User: The target is a putative thioesterase from Beggiatoa: MTETPKKLLYRYSFPIRWSDMDALGHVNNSRYFTFMEQARIEWLDSLGMKLEGEEGPVLVKAECNYLLPIVYPATITVDTYVGKTGRSSVPFIHEIYDSQQPTKIYAQGHVVMVWVNYHMGKSLPLPDLWRQHFDA
The starting binder is an antibody Fv: VH: EVQLQQSGAELARPGASVKLSCKASGYTFTDYLMQWVKQRPGQGLEWIGAINPKLDITRYIQNFKGKATLTADKSSSTAYMQLSSLASEDSAVYYCARIVLISDDPPEIYWGQGTSVTVSS VL: DIVMTQSPASLSMAIGEKVTIRCITSTDVRKYINWYQQKPGEPPKLLISETTKRAPGVPSRFSSSGYGTDFVFTIENMLSEDVADYYCLQDRKLPYTFGGGTKLEIK

A model of the two together, with the target as the first chain:
């Protein structure tokens, strides 16, 4: 068993929409990234954090391993983990699975965000609020 | 090998303008922020501003807005600083200094050799 | 902008003595303070980053501690080659800002 230094931040469940499927009868591959993004937003909302002002995160890498197709109707759960953070970088790991059959794993996502000054594009240290949650 | 080669010494009269250059080599110019720092004789370091050469976006400390203008030419990997309306307090050594835009490491600042500007009547 | 107050402005020390320089920030910068050494006619040289991380090749007699708004830089057993100007710099937020500097001389 490989040790993965990750910490669960948030668990969010929602039903997919029929319109998430493409003409082949499965959820379109691009929609998985939308599910992961929404899960990160729900985590931020749970902190009461508003991304306003001069600094904030930007996405620098996103990838998804597609393990099983999702077919309507389904309710999915997206778990959001944080991996080993850097001075400015945050790797998020997302696991997407069926809410009623948790062993039915649909996908795993890996997303790297970097905290920056938006105007200059320069990376800055992670904000204290995020660091407190990662360290707790 | 990383190099920041700054232009030669400038002698100017009050009210004139000078344009200093900082030619970069040995690295990907657009992956780095180019900063400019002033040092008057016998005094400390003063950050002037910086330019993101990829986006052509600048930021200045308040005291230098209207005094300094930063530009960059990506095709020649050269950053420029124009100082306008020169006065005696503008007599100083001016450094360019690069810092990587995106990094998880503590910042590694690489400095040019400096350019002396002398304003005399 | 984050104001950096560095003290003392100048310091005369004998070889072998302990040098102490203080840097106070106007807002919390956590550990994001760097220390630079500048000798005459040269650009600044990084000695310490993130309060405690010595740059490669920097002797262990240079150290720093602190967190938040109060920081201390120390040279144990001063050597003649340590005669220079010293600066703190915060890199928590843009614009980066320097302390006023400390001129270190031999007594």
């Amino acid at each position: 068993m490989t040790e993965t230094p990750k910490k669960l931040l948030y668990r969010y469940s929602f039903p997919i929409r029929w319109s998430d499927m493409d003409a082949l009868g499965h959820v379109n591959n691009s929609r998985y990234f939308t599910f992961m993004e929404q899960a990160r937003i729900e985590w931020l909302d749970s902190l009461g954090m508003k991304l306003e002002g001069e600094e904030g995160p930007v996405l620098v890498k996103a990838e998804c391993n597609y393990l099983l197709p999702i077919v309507y109707p389904a309710t999915i759960t997206v778990d959001t983990y944080v991996g080993k953070t850097g001075r400015s970088s945050v790797p998020f790991i997302h696991e997407i699975y069926d809410s009623q059959q948790p062993t039915k794993i649909y996908a795993q996502g890996h997303v790297v965000m970097v905290w920056v000054n938006y105007h200059m594009g320069k990376s800055l240290p992670l904000p204290d609020l995020w660091r407190q949650h990662f360290d707790a | 090998e990383v190099q920041l080669q700054q232009s030669g010494a400038e002698l100017a009269r009050p009210g004139a303008s000078v344009k200093l250059s900082c030619k970069a080599s040995g690295y990907t110019f657009t992956d780095y922020l180019m900063q400019w720092v002033k040092q008057r004789p016998g005094q400390g370091l003063e950050w002037i501003g910086a330019i993101n050469p990829k986006l052509d976006i600048t930021r200045y400390i308040q005291n230098f807005k209207g005094k300094a203008t930063l530009t960059a030419d990506k095709s020649s990997s050269t950053a420029y600083m124009q100082l306008s309306s020169l006065a005696s307090e503008d007599s100083a050594v001016y450094y360019c200094a690069r810092i990587v835009l995106i990094s998880d490491d503590p910042p590694e600042i690489y400095w040019g050799q400096g350019t002396s500007v002398t304003v005399s009547s | 902008d984050i104001v950096m107050t560095q003290s003392p402005a100048s310091l005369s020390m004998a070889i072998g003595e302990k040098v102490t320089i203080r840097c106070i920030t106007s807002t919390d910068v956590r550990k994001y303070i760097n220390w630079y050494q500048q000798k005459p006619g040269e650009p600044p040289k990084l000695l310490i980053s993130e309060t405690t991380k010595r740059a490669p090749g920097v002797p262990s007699r240079f150290s720093s501690s602190g967190y938040g708004t109060d920081f201390v830089f120390t040279i144990e057993n001063m050597l003649s080659e340590d005669v220079a100007d010293y600066y703190c710099l915060q890199d928590r937020k843009l614009p980066y800002t320097f302390g006023g500097g400390t001129k270190l001389e031999i007594k």
Where do they meet?

Advisor: Mainly along target residues Val114 to Asp128, the Gly86 to Ser89 segment, and the acidic pair Glu54 and Glu55. Binder residues carry H: or L: for the heavy or light chain, target residues have no prefix, and numbering is sequential along each chain. All structures and binding changes here are computed predictions, not measurements.

User: The first round is H:Val100→Leu in CDR-H3, where the backbone hydrogen-bonds to Lys122. Does it hurt binding?

Advisor: No, it is predicted to be essentially neutral, so the starting design remains the baseline, the best so far. Leucine keeps the bond, probably because main-chain atoms make it.

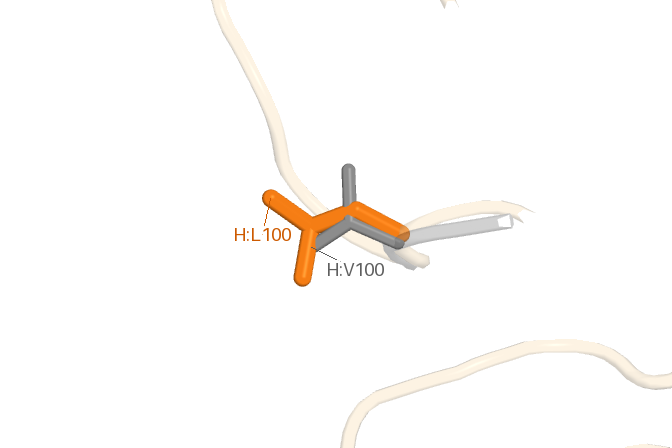
H:Val100→Leu, with the old side chain gray and the new one orange; target residues, blue in close-ups, are too distant to appear here. Here and below, any dashes link polar atoms that lie close in one sampled model; the description keeps to bonds found in a majority of the models.

User: L:Lys93 in CDR-L3 only grazes Glu55 and Leu124. Is L:Lys93→Ser an improvement or a regression?

Advisor: Neither; it is predicted to perform on par, and the baseline stays. Serine grazes the same pair, suggesting that lysine contributes little.

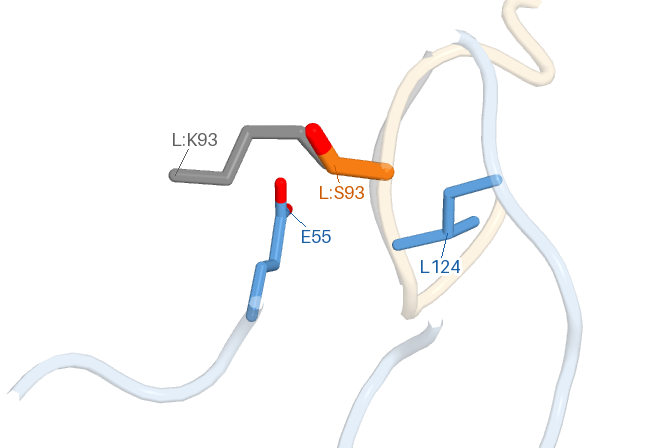
L:Lys93→Ser beside Glu55 and Leu124.

User: The H:Ser103 backbone in CDR-H3 hydrogen-bonds to Ser123, while L:Arg92 in CDR-L3 forms a salt bridge with Glu55 and rests against Pro125. Is H:Ser103→Tyr with L:Arg92→Tyr worth it?

Advisor: Probably not; binding is predicted to fall sharply, and the pair is dropped. No reliable placement on the target emerges. Added bulk or the lost charge could be responsible, but this round cannot separate them.

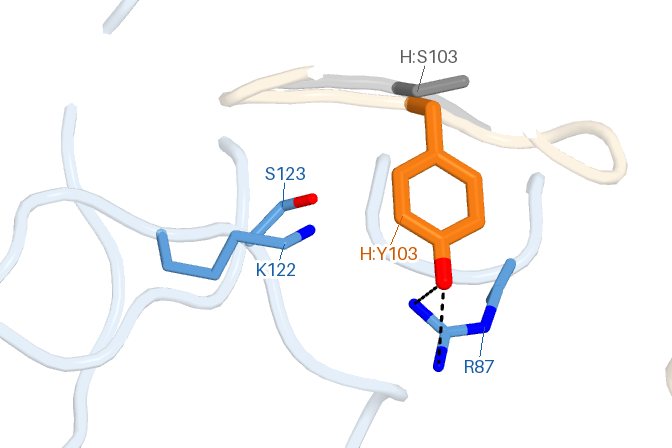
H:Ser103→Tyr with Arg87, Lys122 and Ser123.

User: With H:Ser103→Tyr alone, at that same Ser123 contact, does the binder attach better?

Advisor: No, it is predicted to attach far less well, so serine stays. The complex is again uncertain, and this substitution suffices for a large loss. The loop may have room for only a small side chain here.

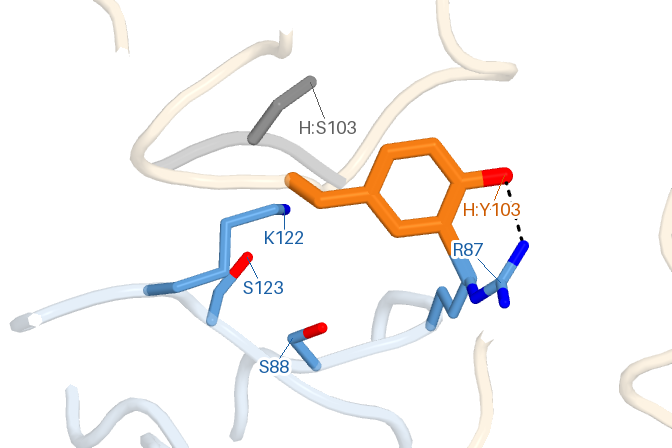
H:Ser103→Tyr with Arg87, Ser88, Lys122 and Ser123.

User: L:Arg30 in CDR-L1 lies against Asp128 and forms a salt bridge with it, but also sits near Arg131. Does L:Arg30→Ile strengthen or weaken the complex?

Advisor: It strengthens the modelled complex and enters the baseline. Isoleucine nestles against Pro127 and Asp128, and framework residue L:Tyr67 gains a hydrogen bond to Asp128. These contacts, plus relief from repulsion by Arg131, plausibly outweigh the lost salt bridge.

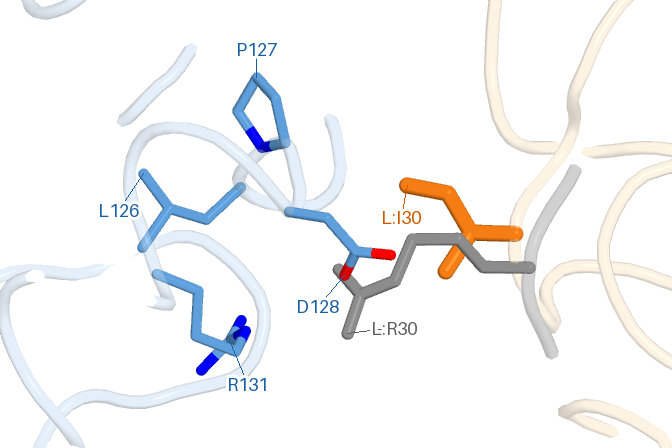
L:Arg30→Ile near Leu126, Pro127, Asp128 and Arg131.

User: How does L:Arg92→Ile, replacing the partner of Glu55 and Pro125, alter the interaction?

Advisor: The predicted interaction is greatly diminished, so arginine stays. There is no dependable structure to read new contacts from, but isoleucine cannot pair with Glu55, and hydrophobic bulk apparently does not compensate.

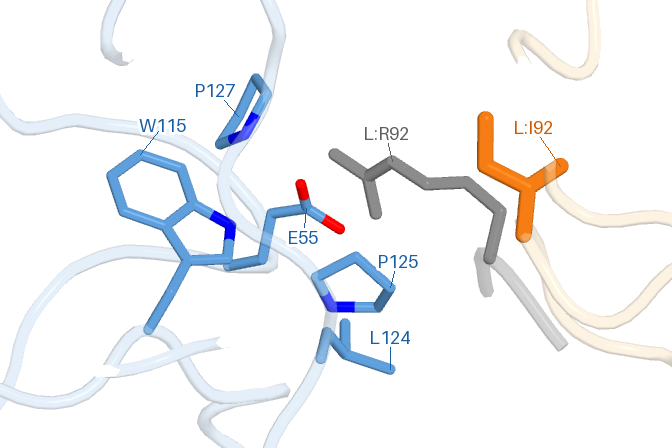
L:Arg92→Ile overlaid on the earlier pose, with Glu55, Trp115, Leu124, Pro125 and Pro127.

User: H:Ala50 in CDR-H2 just brushes Met120. Does H:Ala50→Trp hurt binding?

Advisor: Yes, predicted binding suffers badly, and alanine is retained. The binder finds no convincing position. A light contact need not mean spare room: tryptophan may crowd Met120 or the neighboring antibody loops.

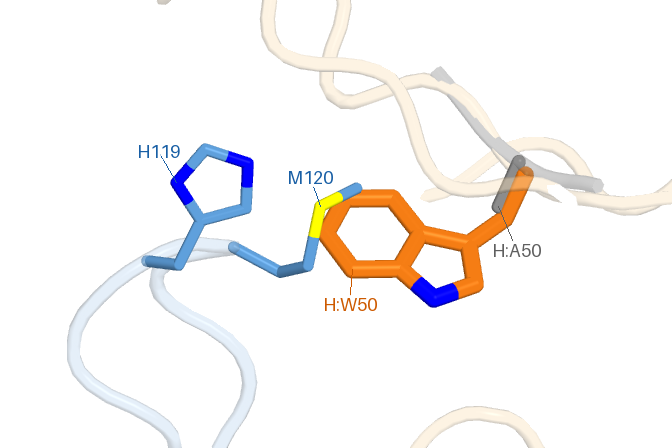
H:Ala50→Trp overlaid on the earlier pose, beside His119 and Met120.

User: H:Ile57 in CDR-H2 leans on His119, and H:Val100 has its backbone bond to Lys122. Is H:Ile57→His with H:Val100→Leu an improvement or a regression?

Advisor: A predicted improvement, and both join the baseline. H:His57 still leans on His119 and adds a hydrogen bond to its backbone, while H:Leu100 keeps the Lys122 bond. Packing is lost between H:Ile102 and Ser123 and between L:Ile30 and Pro127. Since the leucine was neutral earlier, histidine's polar ring is the likelier contributor, though it is not tested alone.

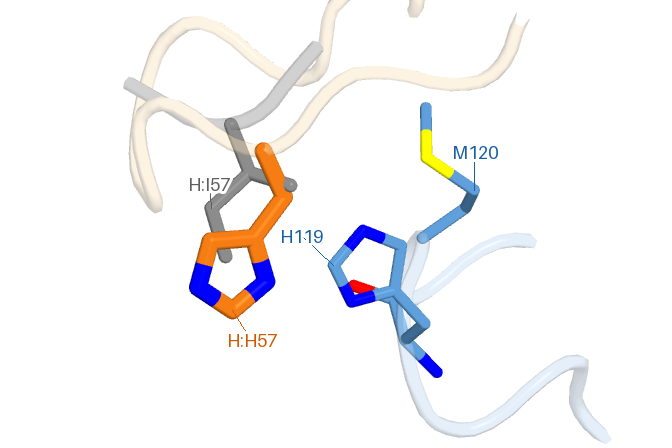
H:Ile57→His beside His119 and Met120.

User: H:Leu33 in CDR-H1 contacts Lys122, and L:Ile30 contacts Asp128. Is H:Leu33→Phe with L:Ile30→Thr worth it?

Advisor: Probably not; a steep fall in binding is predicted, and neither is kept. The new contacts cannot be assigned with confidence. Phenylalanine might crowd Lys122, threonine might offer too little nonpolar surface, or both.

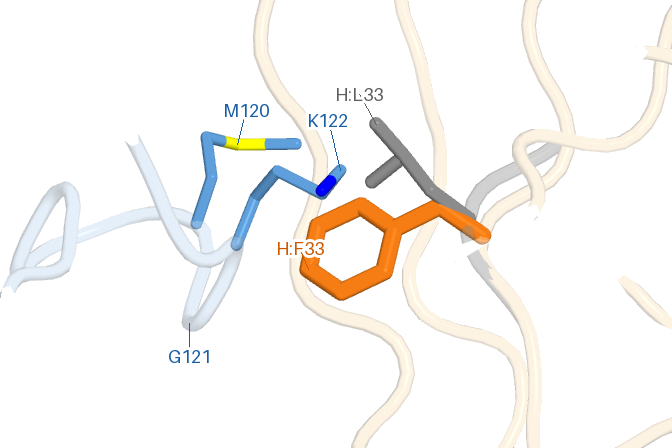
H:Leu33→Phe overlaid on the earlier pose, with Met120, Gly121 and Lys122.

User: L:Tyr32 in CDR-L1 lies against Arg87 and Pro125, and L:Arg92 engages Glu55 and Pro125. After L:Tyr32→Trp and L:Arg92→Tyr, does the binder attach better?

Advisor: No, it is expected to attach far less well, so the baseline holds. No trustworthy arrangement emerges. The loss fits the earlier removals of L:Arg92, leaving tryptophan's own effect unknown.

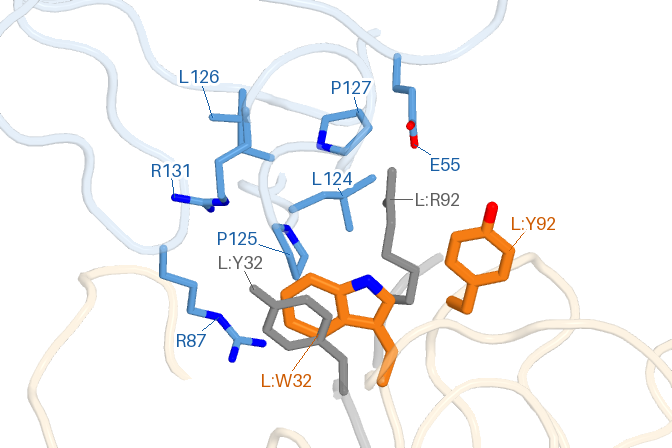
L:Tyr32→Trp and L:Arg92→Tyr overlaid on the earlier pose, with target residues including Glu55, Arg87 and Pro125.

User: In CDR-H3, H:Ile102 sits against Val114 and H:Pro107 skims Arg87. Do H:Ile102→Asn and H:Pro107→Trp strengthen or weaken the complex?

Advisor: They greatly weaken the modelled complex and are discarded. Asparagine only skims Gly121 and Ser123, and tryptophan makes no consistent target contact. The binder shifts, and H:Asp104 loses its packing against Ser89 and its bond to that residue's backbone. Losing either a hydrophobic contact or proline's shape could unsettle the loop, as could the added bulk.

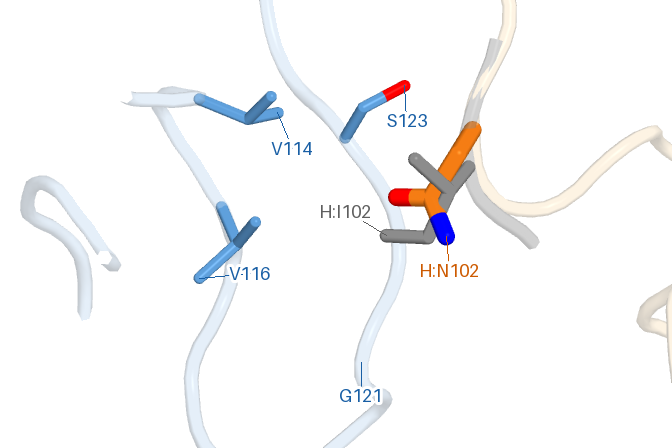
H:Ile102→Asn with Val114, Val116, Gly121 and Ser123.

User: H:Leu101 in CDR-H3 rests on Lys122 and hydrogen-bonds to Ser123 through its backbone. How does H:Leu101→Tyr alter the interaction?

Advisor: The computed interaction is severely diminished, so leucine stays. The variant's placement is unresolved. The larger ring may keep the main chain from pairing with the target strand.

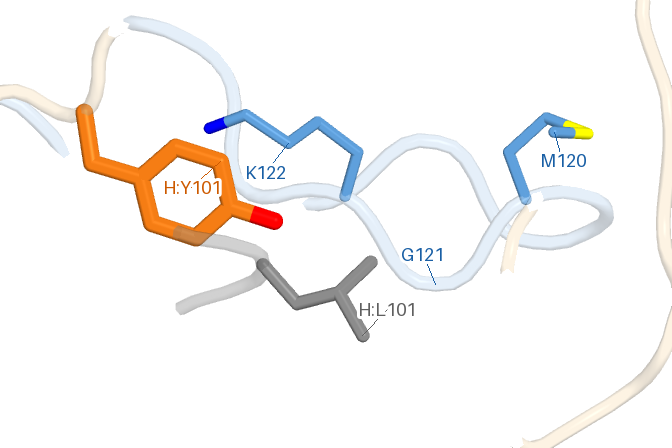
H:Leu101→Tyr overlaid on the earlier pose, with Met120, Gly121 and Lys122.

User: H:Arg59 in CDR-H2 forms a salt bridge with Glu54 and touches Met120. H:Asp104 in CDR-H3 sits against Gly86 and Ser89, hydrogen-bonding to the backbones of Arg87, Ser88 and Ser89 and to the Ser89 side chain. Do H:Arg59→Ala and H:Asp104→Tyr hurt binding?

Advisor: Yes, predicted binding suffers, and the baseline is unchanged. Alanine keeps the Met120 contact but loses Glu54. Tyrosine lies against Ser89 and Val114 and bonds to Arg87 backbone to backbone. That seems a poor trade for a carboxylate cradled by the target's main chain, although either substitution could contribute.

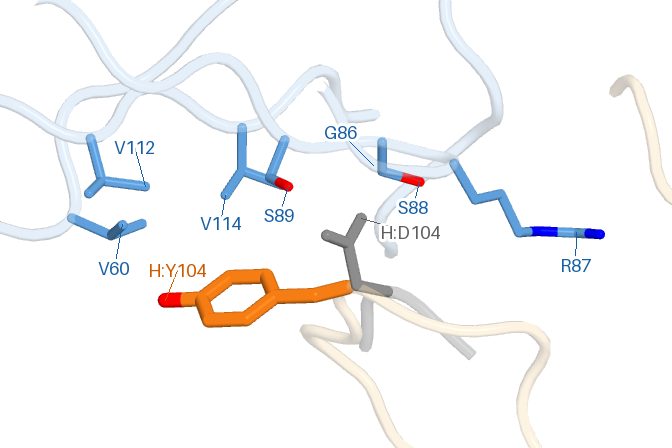
H:Asp104→Tyr with target residues including Gly86, Arg87, Ser88, Ser89 and Val114.

User: What about H:Arg59→Gln, at those Glu54 and Met120 contacts, with H:Pro107→Gly, at the faint Arg87 contact? Worth it?

Advisor: Not for binding; no real change is expected, and neither is adopted. Glutamine touches Met120 without the salt bridge, and glycine has no lasting target contact. The Glu54 bridge and the proline thus look dispensable, which points toward H:Asp104→Tyr as the cause of the previous round's loss.

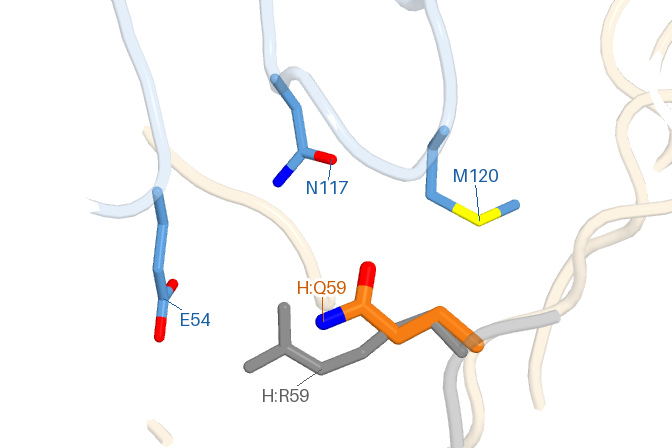
H:Arg59→Gln with Glu54, Asn117 and Met120.

User: H:Ile99 in CDR-H3 presses against Lys122, and L:Lys93 still grazes Glu55 and Leu124. After H:Ile99→Glu and L:Lys93→His, does the binder attach better?

Advisor: Yes, it is predicted to attach better, and both enter the baseline. Glutamate keeps the packing and adds a salt bridge to Lys122, while histidine hydrogen-bonds to Glu55. L:Ile30 regains Pro127, and L:Arg92 gains a bond to the Pro125 backbone. Each substitution gives a charged target residue a partner, so either or both may explain the gain.

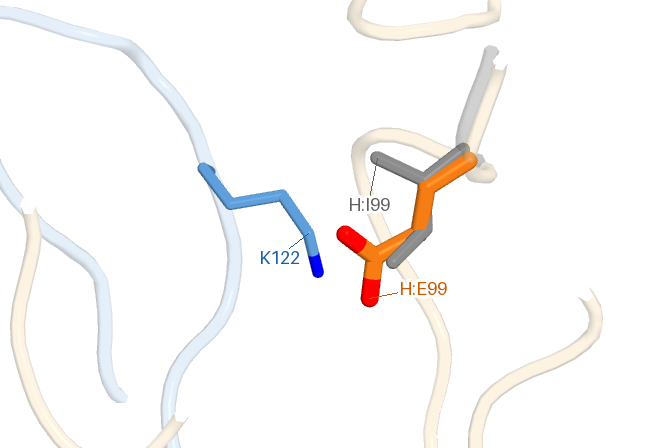
H:Ile99→Glu beside Lys122.

User: H:Leu55 in CDR-H2 lightly touches His119, Met120 and Gly121, and H:Asp105 in CDR-H3 just reaches Arg87. Do H:Leu55→Ile and H:Asp105→Glu strengthen or weaken the complex?

Advisor: They do neither in the prediction, so the baseline stands. Isoleucine brushes only His119, and glutamate stays at the fringe of Arg87. Conservative changes at such marginal contacts probably matter little.

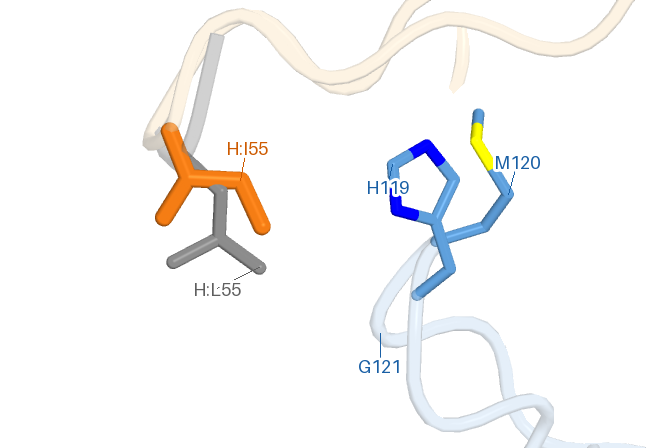
H:Leu55→Ile with His119, Met120 and Gly121.

User: H:Pro106 in CDR-H3 also makes glancing contact with Arg87. How does H:Pro106→Ala alter the interaction?

Advisor: It leaves the predicted interaction essentially unaltered and is not carried forward. Alanine makes the same glancing contact, suggesting that the proline ring is not needed.

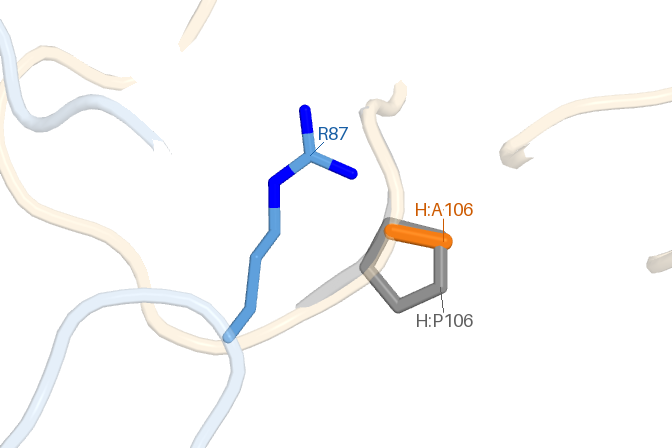
H:Pro106→Ala beside Arg87.

User: Which design comes out best overall?

Advisor: The one carrying H:Ile57→His, H:Ile99→Glu, H:Val100→Leu, L:Arg30→Ile and L:Lys93→His. It is predicted to bind far better than the start, with a confidently modelled interface.

Its sequence is: VH: EVQLQQSGAELARPGASVKLSCKASGYTFTDYLMQWVKQRPGQGLEWIGAINPKLDHTRYIQNFKGKATLTADKSSSTAYMQLSSLASEDSAVYYCARELLISDDPPEIYWGQGTSVTVSS VL: DIVMTQSPASLSMAIGEKVTIRCITSTDVIKYINWYQQKPGEPPKLLISETTKRAPGVPSRFSSSGYGTDFVFTIENMLSEDVADYYCLQDRHLPYTFGGGTKLEIK

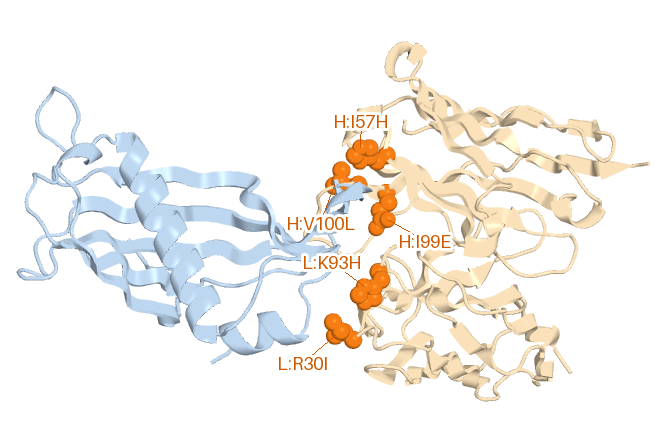
The final complex, with the target pale blue, the binder pale orange and the side chains that differ from the start as orange spheres.

User: What does this target want from a binder?

Advisor: The predictions favor a CDR-H3 whose backbone bonds to Lys122 and Ser123, with leucine at H:101, a small serine at H:103, and aspartate at H:104 gripping Arg87 to Ser89. They also favor partners for the target's charges: acidic H:Glu99 for Lys122, L:Glu50 and L:Asp91 for Arg87 (both untested), and basic L:Arg92 with polar L:His93 for Glu55. Nonpolar H:Leu33 and L:Leu94 flank Lys122. A hydrogen-bonding ring at H:57 appears to suit His119, and isoleucine at L:30 suits Pro127 and Asp128 better than arginine, whose charge sits near Arg131.

They disfavor large aromatics at H:50, H:101 and H:103, and removing L:Arg92. Substitutions at H:33, H:102, H:104 and L:32, and tryptophan at H:107, also warrant caution, though that evidence comes only from pairs. The modest changes tried at H:55, H:105 and H:106 offer no predicted gain.